The target was a BrnT family toxin: MEFEWSEEMRLSTLEVRGIDFVDMQDLFDGRLVLTYDSPRGAEQRWITIGKIDGKFYAVVWTVRIDRIRIISARRARHGEEGRYRMLYD

The starting antibody Fv, numbered sequentially along each chain: VH: EVQLVQSGAEVKKPGSSVKVSCKASGGRFRSHAISWVRQAPGQGLEWMGVILPLFDRTNYAQKFQGRVTITADESTSTAYMELSSLRSEDTAVYYCARTSLPFFDGYFEYWGQGTLVTVSS VL: NFMLTQPHSVSESPGKTVTISCTRSSGSIIRSFVQWYQQRPGSAPTTVIYEDDKRASGVPDRFSGSIDSSSNSASLTISGLKTEDEADYYCQSVEPRKQVKVFGGGTKLTVL

Structure prediction before any mutation:
Amino acid sequence: MEFEWSEEMRLSTLEVRGIDFVDMQDLFDGRLVLTYDSPRGAEQRWITIGKIDGKFYAVVWTVRIDRIRIISARRARHGEEGRYRMLYD
Amino acid sequence: EVQLVQSGAEVKKPGSSVKVSCKASGGRFRSHAISWVRQAPGQGLEWMGVILPLFDRTNYAQKFQGRVTITADESTSTAYMELSSLRSEDTAVYYCARTSLPFFDGYFEYWGQGTLVTVSS
Amino acid sequence: NFMLTQPHSVSESPGKTVTISCTRSSGSIIRSFVQWYQQRPGSAPTTVIYEDDKRASGVPDRFSGSIDSSSNSASLTISGLKTEDEADYYCQSVEPRKQVKVFGGGTKLTVL
Repeated sequence: MEFEWSEEMRLSTLEVRGIDFVDMQDLFDGRLVLTYDSPRGAEQRWITIGKIDGKFYAVVWTVRIDRIRIISARRARHGEEGRYRMLYD
Repeated sequence: EVQLVQSGAEVKKPGSSVKVSCKASGGRFRSHAISWVRQAPGQGLEWMGVILPLFDRTNYAQKFQGRVTITADESTSTAYMELSSLRSEDTAVYYCARTSLPFFDGYFEYWGQGTLVTVSS
Repeated sequence: NFMLTQPHSVSESPGKTVTISCTRSSGSIIRSFVQWYQQRPGSAPTTVIYEDDKRASGVPDRFSGSIDSSSNSASLTISGLKTEDEADYYCQSVEPRKQVKVFGGGTKLTVL
């Protein structure tokens, strides 16, 4: 599985939010996740909610040819975490 | 528009295997899960399993575990379902269906036309 | 795994309303989305309702889906019945942790 991103966005997100896109690759390793359509833009995007080391994250992503492009990452909101726990706990 | 076109009907003997193809056109092949669903004559729909082509991962219904193999060929945008050790009760129409999401949690958005597999001696 | 139980058949006259039930045998129905599929004779299924109550593209607004947590069931309601609604209807849900999809047994709708 190959990943890509804007390095400028990766470094900005790491500086501003303390979240590294490199670590967000773990959400795609087969663990239990929630995924939603992201209606922004003409390009099909998704938001995936999942748990890494006890913390919940939300990643916006798309597919480019045969790669996963990570667009943005943040901590999951209360409602997103709650929905995940409802399904899987 | 997304279309799923399946291979033609097959007649098989008990104990043999069948491999049904499902060629997708329109949209991205890798970015959606493909499930296989069968329907015996006069019976309901029965989910067999799924492949997530983006991740090359599969999951099968317990009933078919060990007899079913679902694969995908990205270069031809084609999913395959192989069912082995066929019995007469495997006589059914086999459907492929593309889900709405790249992971397991989507719904069956598009369906193939179905492939009749008849198992008889 | 769990089962989804539907009535074997329902019938109603043109212009009337019919409701098809779908009861989940274990685990709460509100925890996972319910889909509804329509299958006309000799044809592949098509989606009518997804995510409990959302209509698929091209589906008339006389089709609606709902969830009743107290009876642990989902319902498909078709108002203003037309003869073209005569079909088999299947509900579908999931076992989330096992990632298994399960169909109901199906309901034959007859429009008299």

All structures and binding changes here were computed predictions, not lab measurements.

## Round 1: heavy Leu101Asp

Heavy Leu101, in CDR-H3, rested against target Thr35. Introducing Leu101Asp sharply decreased predicted affinity, so the starting Fv remained the working design. The variant could not be placed reliably, leaving no contacts to interpret. One possibility is that a carboxylate was too costly to strip of water where a nonpolar side chain had sat.

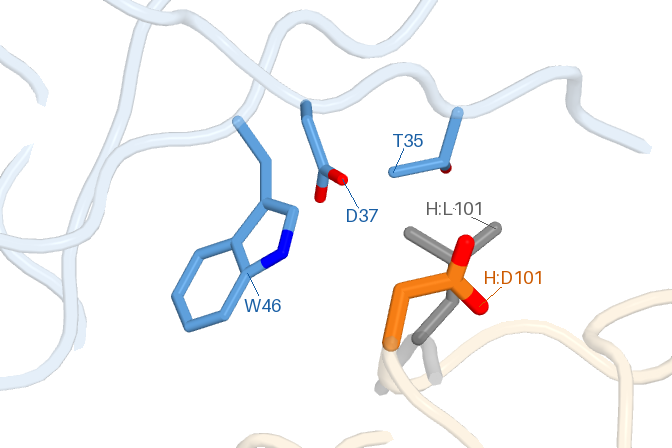
Heavy Leu101Asp overlaid on the earlier pose, with the old side chain gray, the new one orange, and target Thr35, Asp37 and Trp46 blue. Only one of the repeated predictions is pictured each time, with dashes for its possible hydrogen bonds; the description keeps to bonds found in a majority of the models.

## Round 2: heavy Pro102Gln

Next along the loop, heavy Pro102 lay against target Trp46 and Trp61. In the working design, Pro102Gln produced a large loss in predicted binding and was dropped. No dependable binding geometry emerged. Proline stacks well on aromatic rings and restrains the backbone, and a flexible, polar glutamine probably did neither job as well.

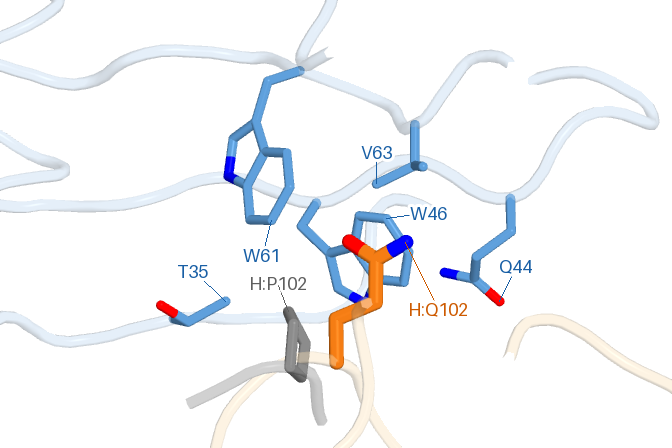
Heavy Pro102Gln overlaid on the earlier pose, near target Trp46 and Trp61.

## Round 3: light Pro96Ala

Light Pro96, in CDR-L3, contacted target Tyr88. In the modelled complex, the Pro96Ala variant bound more favorably and became the working design. Alanine kept that contact and also met target Leu87. Removing the proline ring may have let the loop settle more closely against these two hydrophobic helix residues.

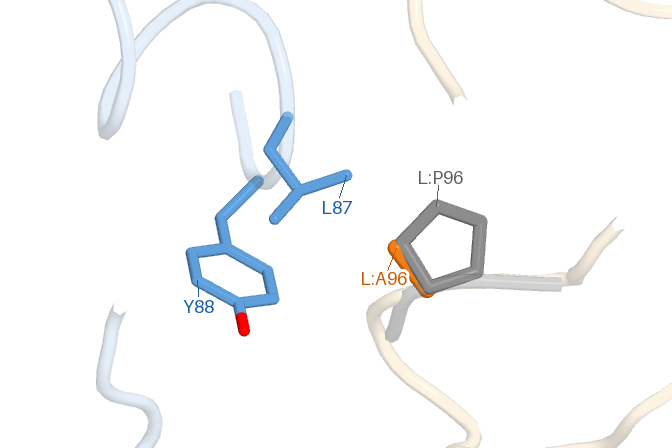
Light Pro96Ala beside target Leu87 and Tyr88.

## Round 4: light Arg97Ser

Light Arg97, also in CDR-L3, lay along target Tyr88 and hydrogen-bonded to its backbone. Introducing Arg97Ser greatly decreased predicted affinity, and it was not kept. Serine only grazed target Leu32 and Tyr88, while heavy Arg57 lost contact with target Asp29. Serine was probably too short to supply either arginine's hydrogen bond or its packing surface.

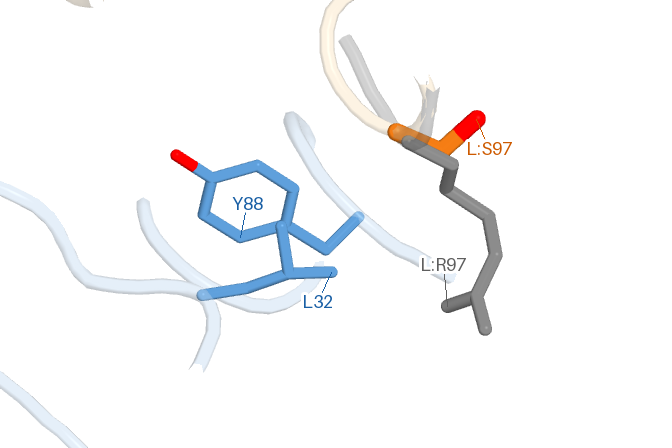
Light Arg97Ser with target Leu32 and Tyr88.

## Round 5: heavy Ser100Tyr

Heavy Ser100, in CDR-H3, made only glancing contact with target Asp37. Ser100Tyr produced a steep loss in computed binding and was discarded. The predicted complex was too uncertain to show why, though a bulky ring might have crowded the target or distorted the loop.

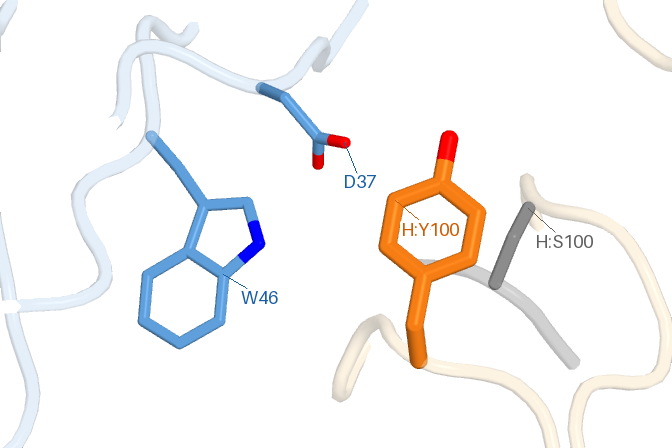
Heavy Ser100Tyr near target Asp37 and Trp46.

## Round 6: heavy Leu101Asp

This mutation came up again, now alongside light Ala96, with heavy Leu101 still against target Thr35. The variant was predicted to bind far less favorably than the working design and was rejected. Once more it had no reliable placement, consistent with a negative charge being unwelcome near target Asp37.

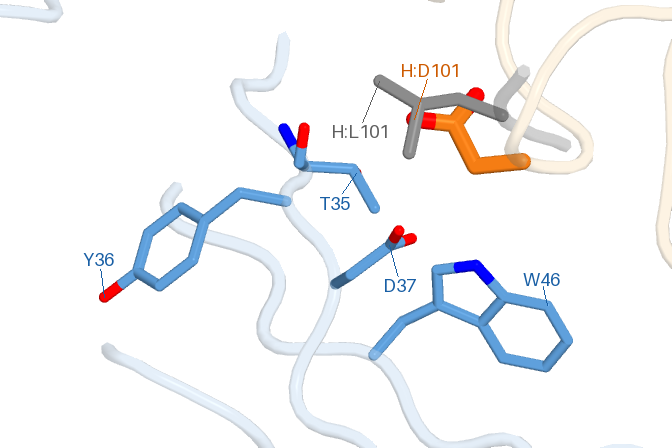
Heavy Leu101Asp with target Thr35, Tyr36, Asp37 and Trp46.

## Round 7: light Ser32Gly

Light Ser32, in CDR-L1, just brushed target Leu87. Introducing Ser32Gly increased predicted affinity, and it was carried forward.

Glycine itself only skimmed target Arg83 and Leu87, but nearby light Ile30 gained a hydrogen bond from its backbone to target Arg83, plus packing against Met86. Heavy Arg57 lost contact with target Asp29. The benefit was probably indirect, with glycine's small size or backbone freedom letting its neighbors fit the helix.

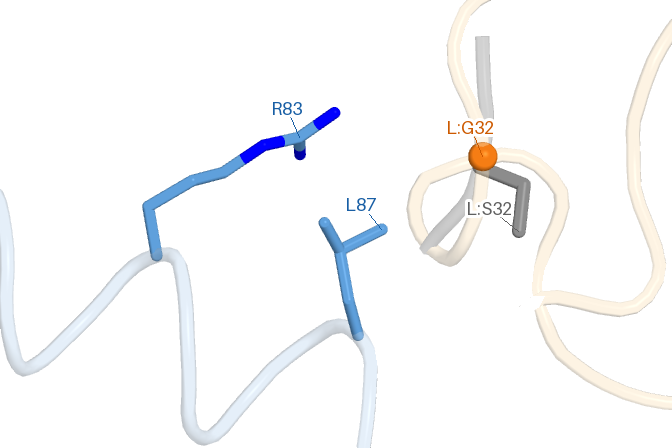
Light Ser32Gly beside target Arg83 and Leu87.

## Round 8: heavy Asp105Val

Heavy Asp105, in CDR-H3, hydrogen-bonded to the backbone of target Thr35, in a strand. Placed in the working design, Asp105Val produced a large predicted loss in binding and was dropped.

Valine, whose side chain cannot hydrogen-bond, made only marginal contacts. Heavy His32 and Pro102 gained packing, but heavy Arg30, Ser31 and Leu54 lost theirs with target Asp66, Trp46 and Val63, respectively. The aspartate may therefore have helped position the heavy-chain loops.

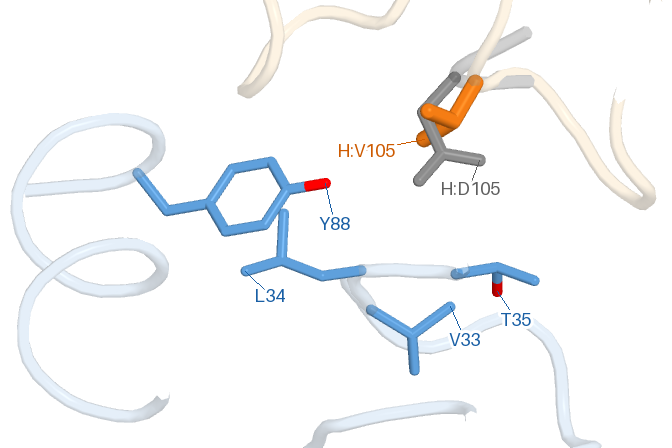
Heavy Asp105Val with target Val33, Leu34, Thr35 and Tyr88.

## Round 9: heavy Arg28Thr

Heavy Arg28, in CDR-H1, hydrogen-bonded to the backbone of target Val63. In the modelled complex, the Arg28Thr variant bound about as favorably as the working design, which kept its arginine. Threonine made no lasting target contact, suggesting that the bond was worth little, perhaps because water could replace it.

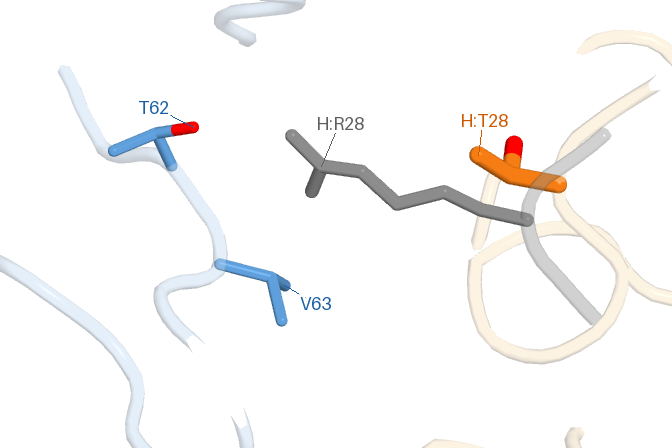
Heavy Arg28Thr near target Thr62 and Val63.

## Round 10: heavy CDR-H1 and CDR-H3

Heavy Arg30Ile, Thr99Ser, Phe103Ser and Phe108Leu came together. Arg30 had contacted target Asp66, and Phe103 had nestled against target Phe28, Val33, Thr35 and Trp61. The other two had no consistent target contact. Introducing the set increased predicted affinity, and all four entered the working design.

Heavy Ile30 still met target Asp66, Ser103 only grazed target Thr35, and Ser99 and Leu108 stayed off the interface. Heavy Arg28 gained packing with target Val63, while heavy Leu101 loosened from target Thr35. These contacts do not explain a gain despite the lost aromatic packing, and no single mutation can be credited.

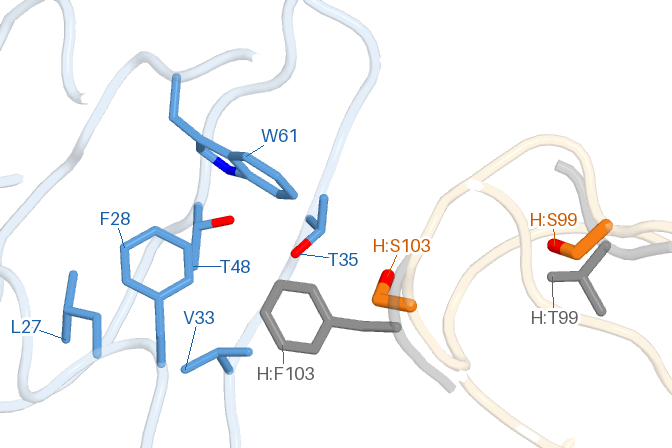
Heavy Phe103Ser and Thr99Ser with target Phe28, Val33, Thr35 and Trp61.

## Round 11: light Gly32Asp

Light Gly32 lay just within reach of target Leu87. Gly32Asp produced a loss in computed binding, so glycine stayed. Aspartate made similarly faint contact, but light Ala96 lost its packing against Leu87. Since glycine also outperformed serine, this spot seemed to favor having no side chain.

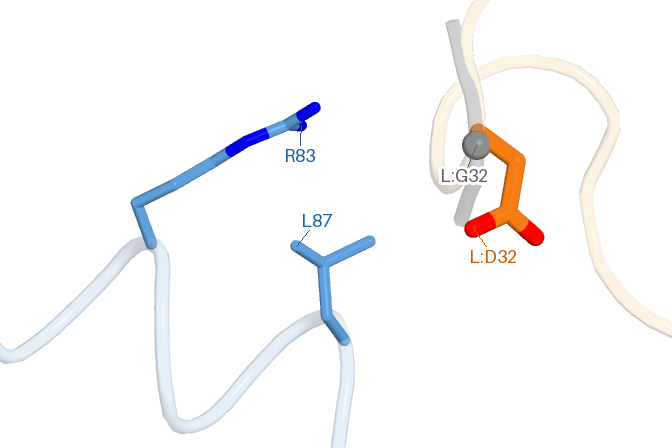
Light Gly32Asp beside target Arg83 and Leu87.

## Round 12: CDR-H3, CDR-L1 and CDR-L3

This round combined heavy Leu101Phe and Ser103Ala with light Gly32Asp and Arg97Tyr. Of the old residues, only light Arg97 had substantial contact, with target Tyr88. The variant was predicted to bind far less favorably and was set aside. Its position on the target was uncertain, so the cause could not be traced. It did, however, repeat the unfavorable Gly32Asp and remove an arginine that had seemed important in round 4.

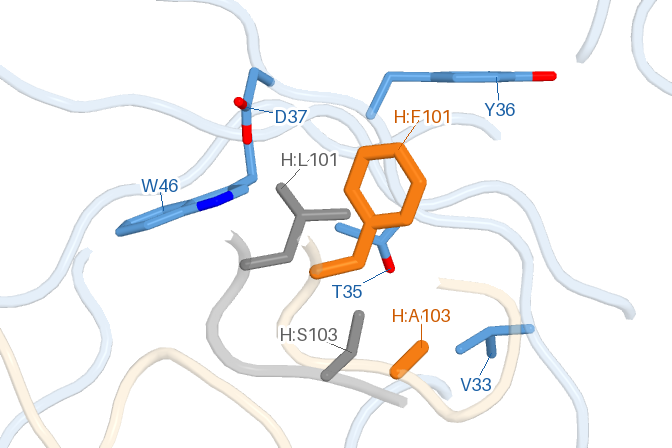
Heavy Leu101Phe and Ser103Ala near target Val33, Thr35, Asp37 and Trp46.

## Round 13: heavy Leu101Thr

Heavy Leu101 now sat loosely among target Thr35, Tyr36, Asp37 and Trp46. Introducing Leu101Thr decreased predicted affinity, and leucine was retained. Yet threonine packed against target Trp46, heavy Asp105 added packing with target Thr35, and heavy Arg28 bonded to the backbone of target Ile65. Those gains leave the loss unexplained, although leucine's larger nonpolar surface may have mattered.

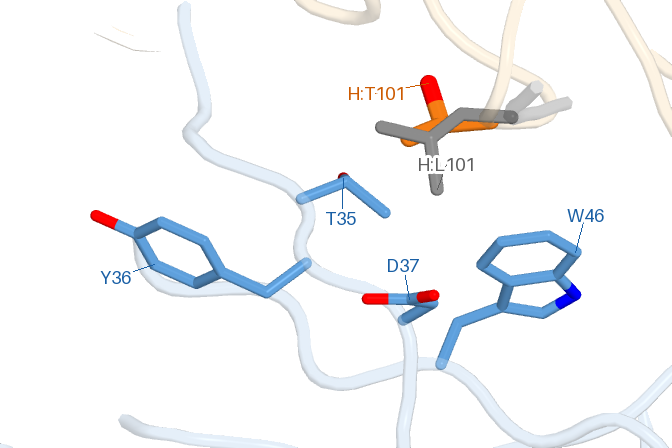
Heavy Leu101Thr among target Thr35, Tyr36, Asp37 and Trp46.

## Round 14: heavy Ser103Gln

Heavy Ser103, in CDR-H3, scarcely reached target Thr35. Ser103Gln produced essentially no net change in predicted binding and was not adopted. Both the glutamine and heavy Asp105 now packed against Thr35. The cost of ordering a longer side chain may have offset the added contact.

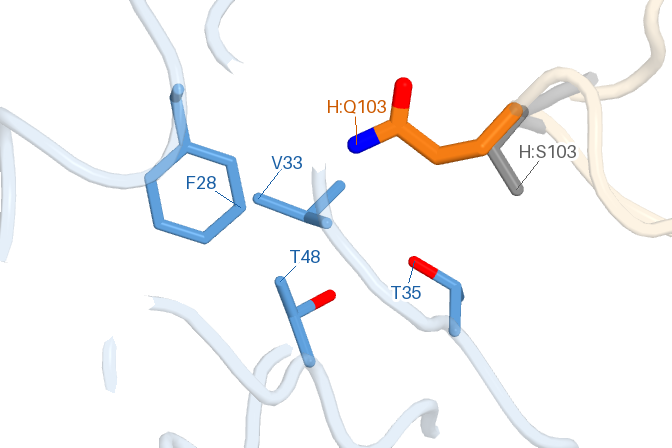
Heavy Ser103Gln with target Phe28, Val33, Thr35 and Thr48.

## Round 15: CDR-H3, CDR-L2 and CDR-L3

Heavy Leu101Ser and Asp105Thr were combined with light Ala56Pro and Gln99Arg. Beforehand, Leu101 was loosely seated, Asp105 bonded to the target Thr35 backbone, Ala56 had no stable contact, and Gln99 leaned on target Leu32. In the modelled complex, the variant bound much less favorably, and the working design stood.

Light Arg99 gained hydrogen bonds to the backbone of target Gly30 and Arg31. However, heavy Thr105 lacked the Thr35 bond, and light Arg31 lost one to target Leu87. The two heavy mutations were plausible causes, though this round isolated neither.

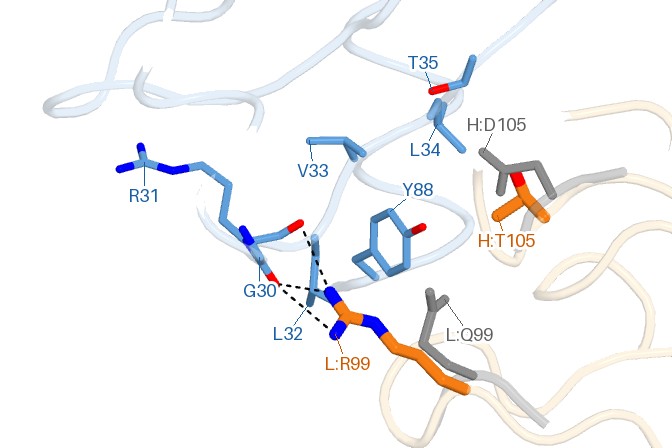
Heavy Asp105Thr and light Gln99Arg with target Gly30, Arg31, Leu32 and Thr35.

## Round 16: heavy Asp105 and the light loops

Heavy Asp105Thr came with light Ile30Tyr, Arg31Ile and Arg97Asp. All four old residues had made hydrogen bonds: Ile30 to target Arg83, and the others to the target backbone, Asp105 at Thr35, Arg31 at Met86, Leu87 and Asp89, and Arg97 at Tyr88. Introducing the set greatly decreased predicted affinity, and none was kept.

Light Tyr30 and Ile31 both packed against target Met86, and the Ile31 backbone bonded to target Arg83. But these positions lost their bonds to the target backbone, and light Asp97 made no persistent contact. The new packing probably could not replace that polar network.

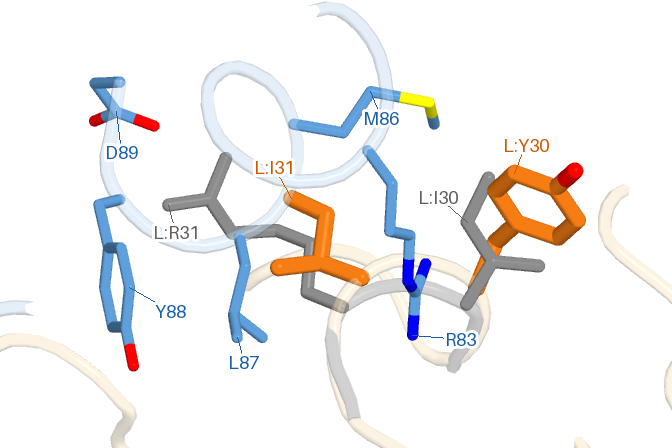
Light Arg31Ile and Ile30Tyr with target Arg83, Met86, Leu87 and Asp89.

## Round 17: heavy Leu101Ser

Heavy Leu101, still skimming target Thr35, Tyr36, Asp37 and Trp46, was changed to serine alone. Leu101Ser produced a loss in predicted binding and was dropped. Serine grazed Thr35 and Trp46, while heavy Ser103 and Arg28 gained hydrogen bonds to target Thr35 and Ile65, respectively. As with threonine, additions elsewhere apparently did not make up for a smaller, more polar side chain.

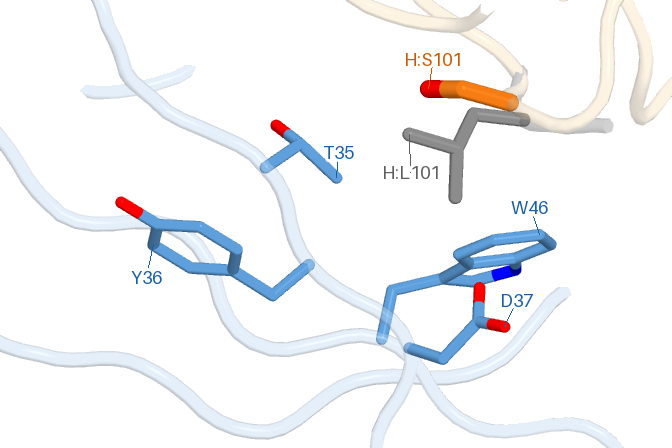
Heavy Leu101Ser near target Thr35, Tyr36, Asp37 and Trp46.

## The final design and what the predictions favored

The best design was the one from round 10, predicted to bind far better than the start. It carried light Ser32Gly and Pro96Ala with heavy Arg30Ile, Thr99Ser, Phe103Ser and Phe108Leu.

Its sequence: VH: EVQLVQSGAEVKKPGSSVKVSCKASGGRFISHAISWVRQAPGQGLEWMGVILPLFDRTNYAQKFQGRVTITADESTSTAYMELSSLRSEDTAVYYCARSSLPSFDGYLEYWGQGTLVTVSS VL: NFMLTQPHSVSESPGKTVTISCTRSSGSIIRGFVQWYQQRPGSAPTTVIYEDDKRASGVPDRFSGSIDSSSNSASLTISGLKTEDEADYYCQSVEARKQVKVFGGGTKLTVL

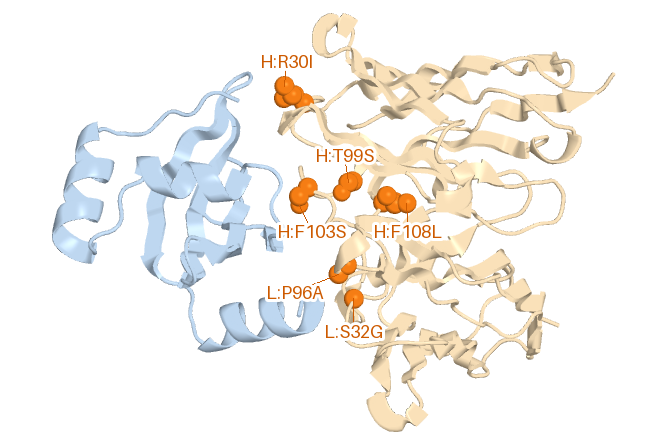
The final complex, with the target pale blue, the binder pale orange, and side chains differing from the start as orange spheres.

On the heavy side, the predictions favored nonpolar packing beside a polar anchor: Pro102 against target Trp46 and Trp61, leucine at 101, and Asp105 bonded to the target Thr35 backbone. Heavy Leu54 and Phe55 covered target Met1, Phe28, Trp61, Val63 and Ile68, but were never varied. Heavy positions 28 and 103 appeared more tolerant.

On the light side, they favored long hydrogen-bond donors reaching the target's C-terminal backbone, namely Arg97 and probably Arg31, which was never changed alone. Small residues nearby, Gly32 and Ala96, suited the fit against the helix.

The changes to avoid, by these predictions, were acidic or small polar residues at heavy 101, a bulky ring at heavy 100, aspartate at light 32, and giving up heavy Pro102, heavy Asp105 or light Arg97.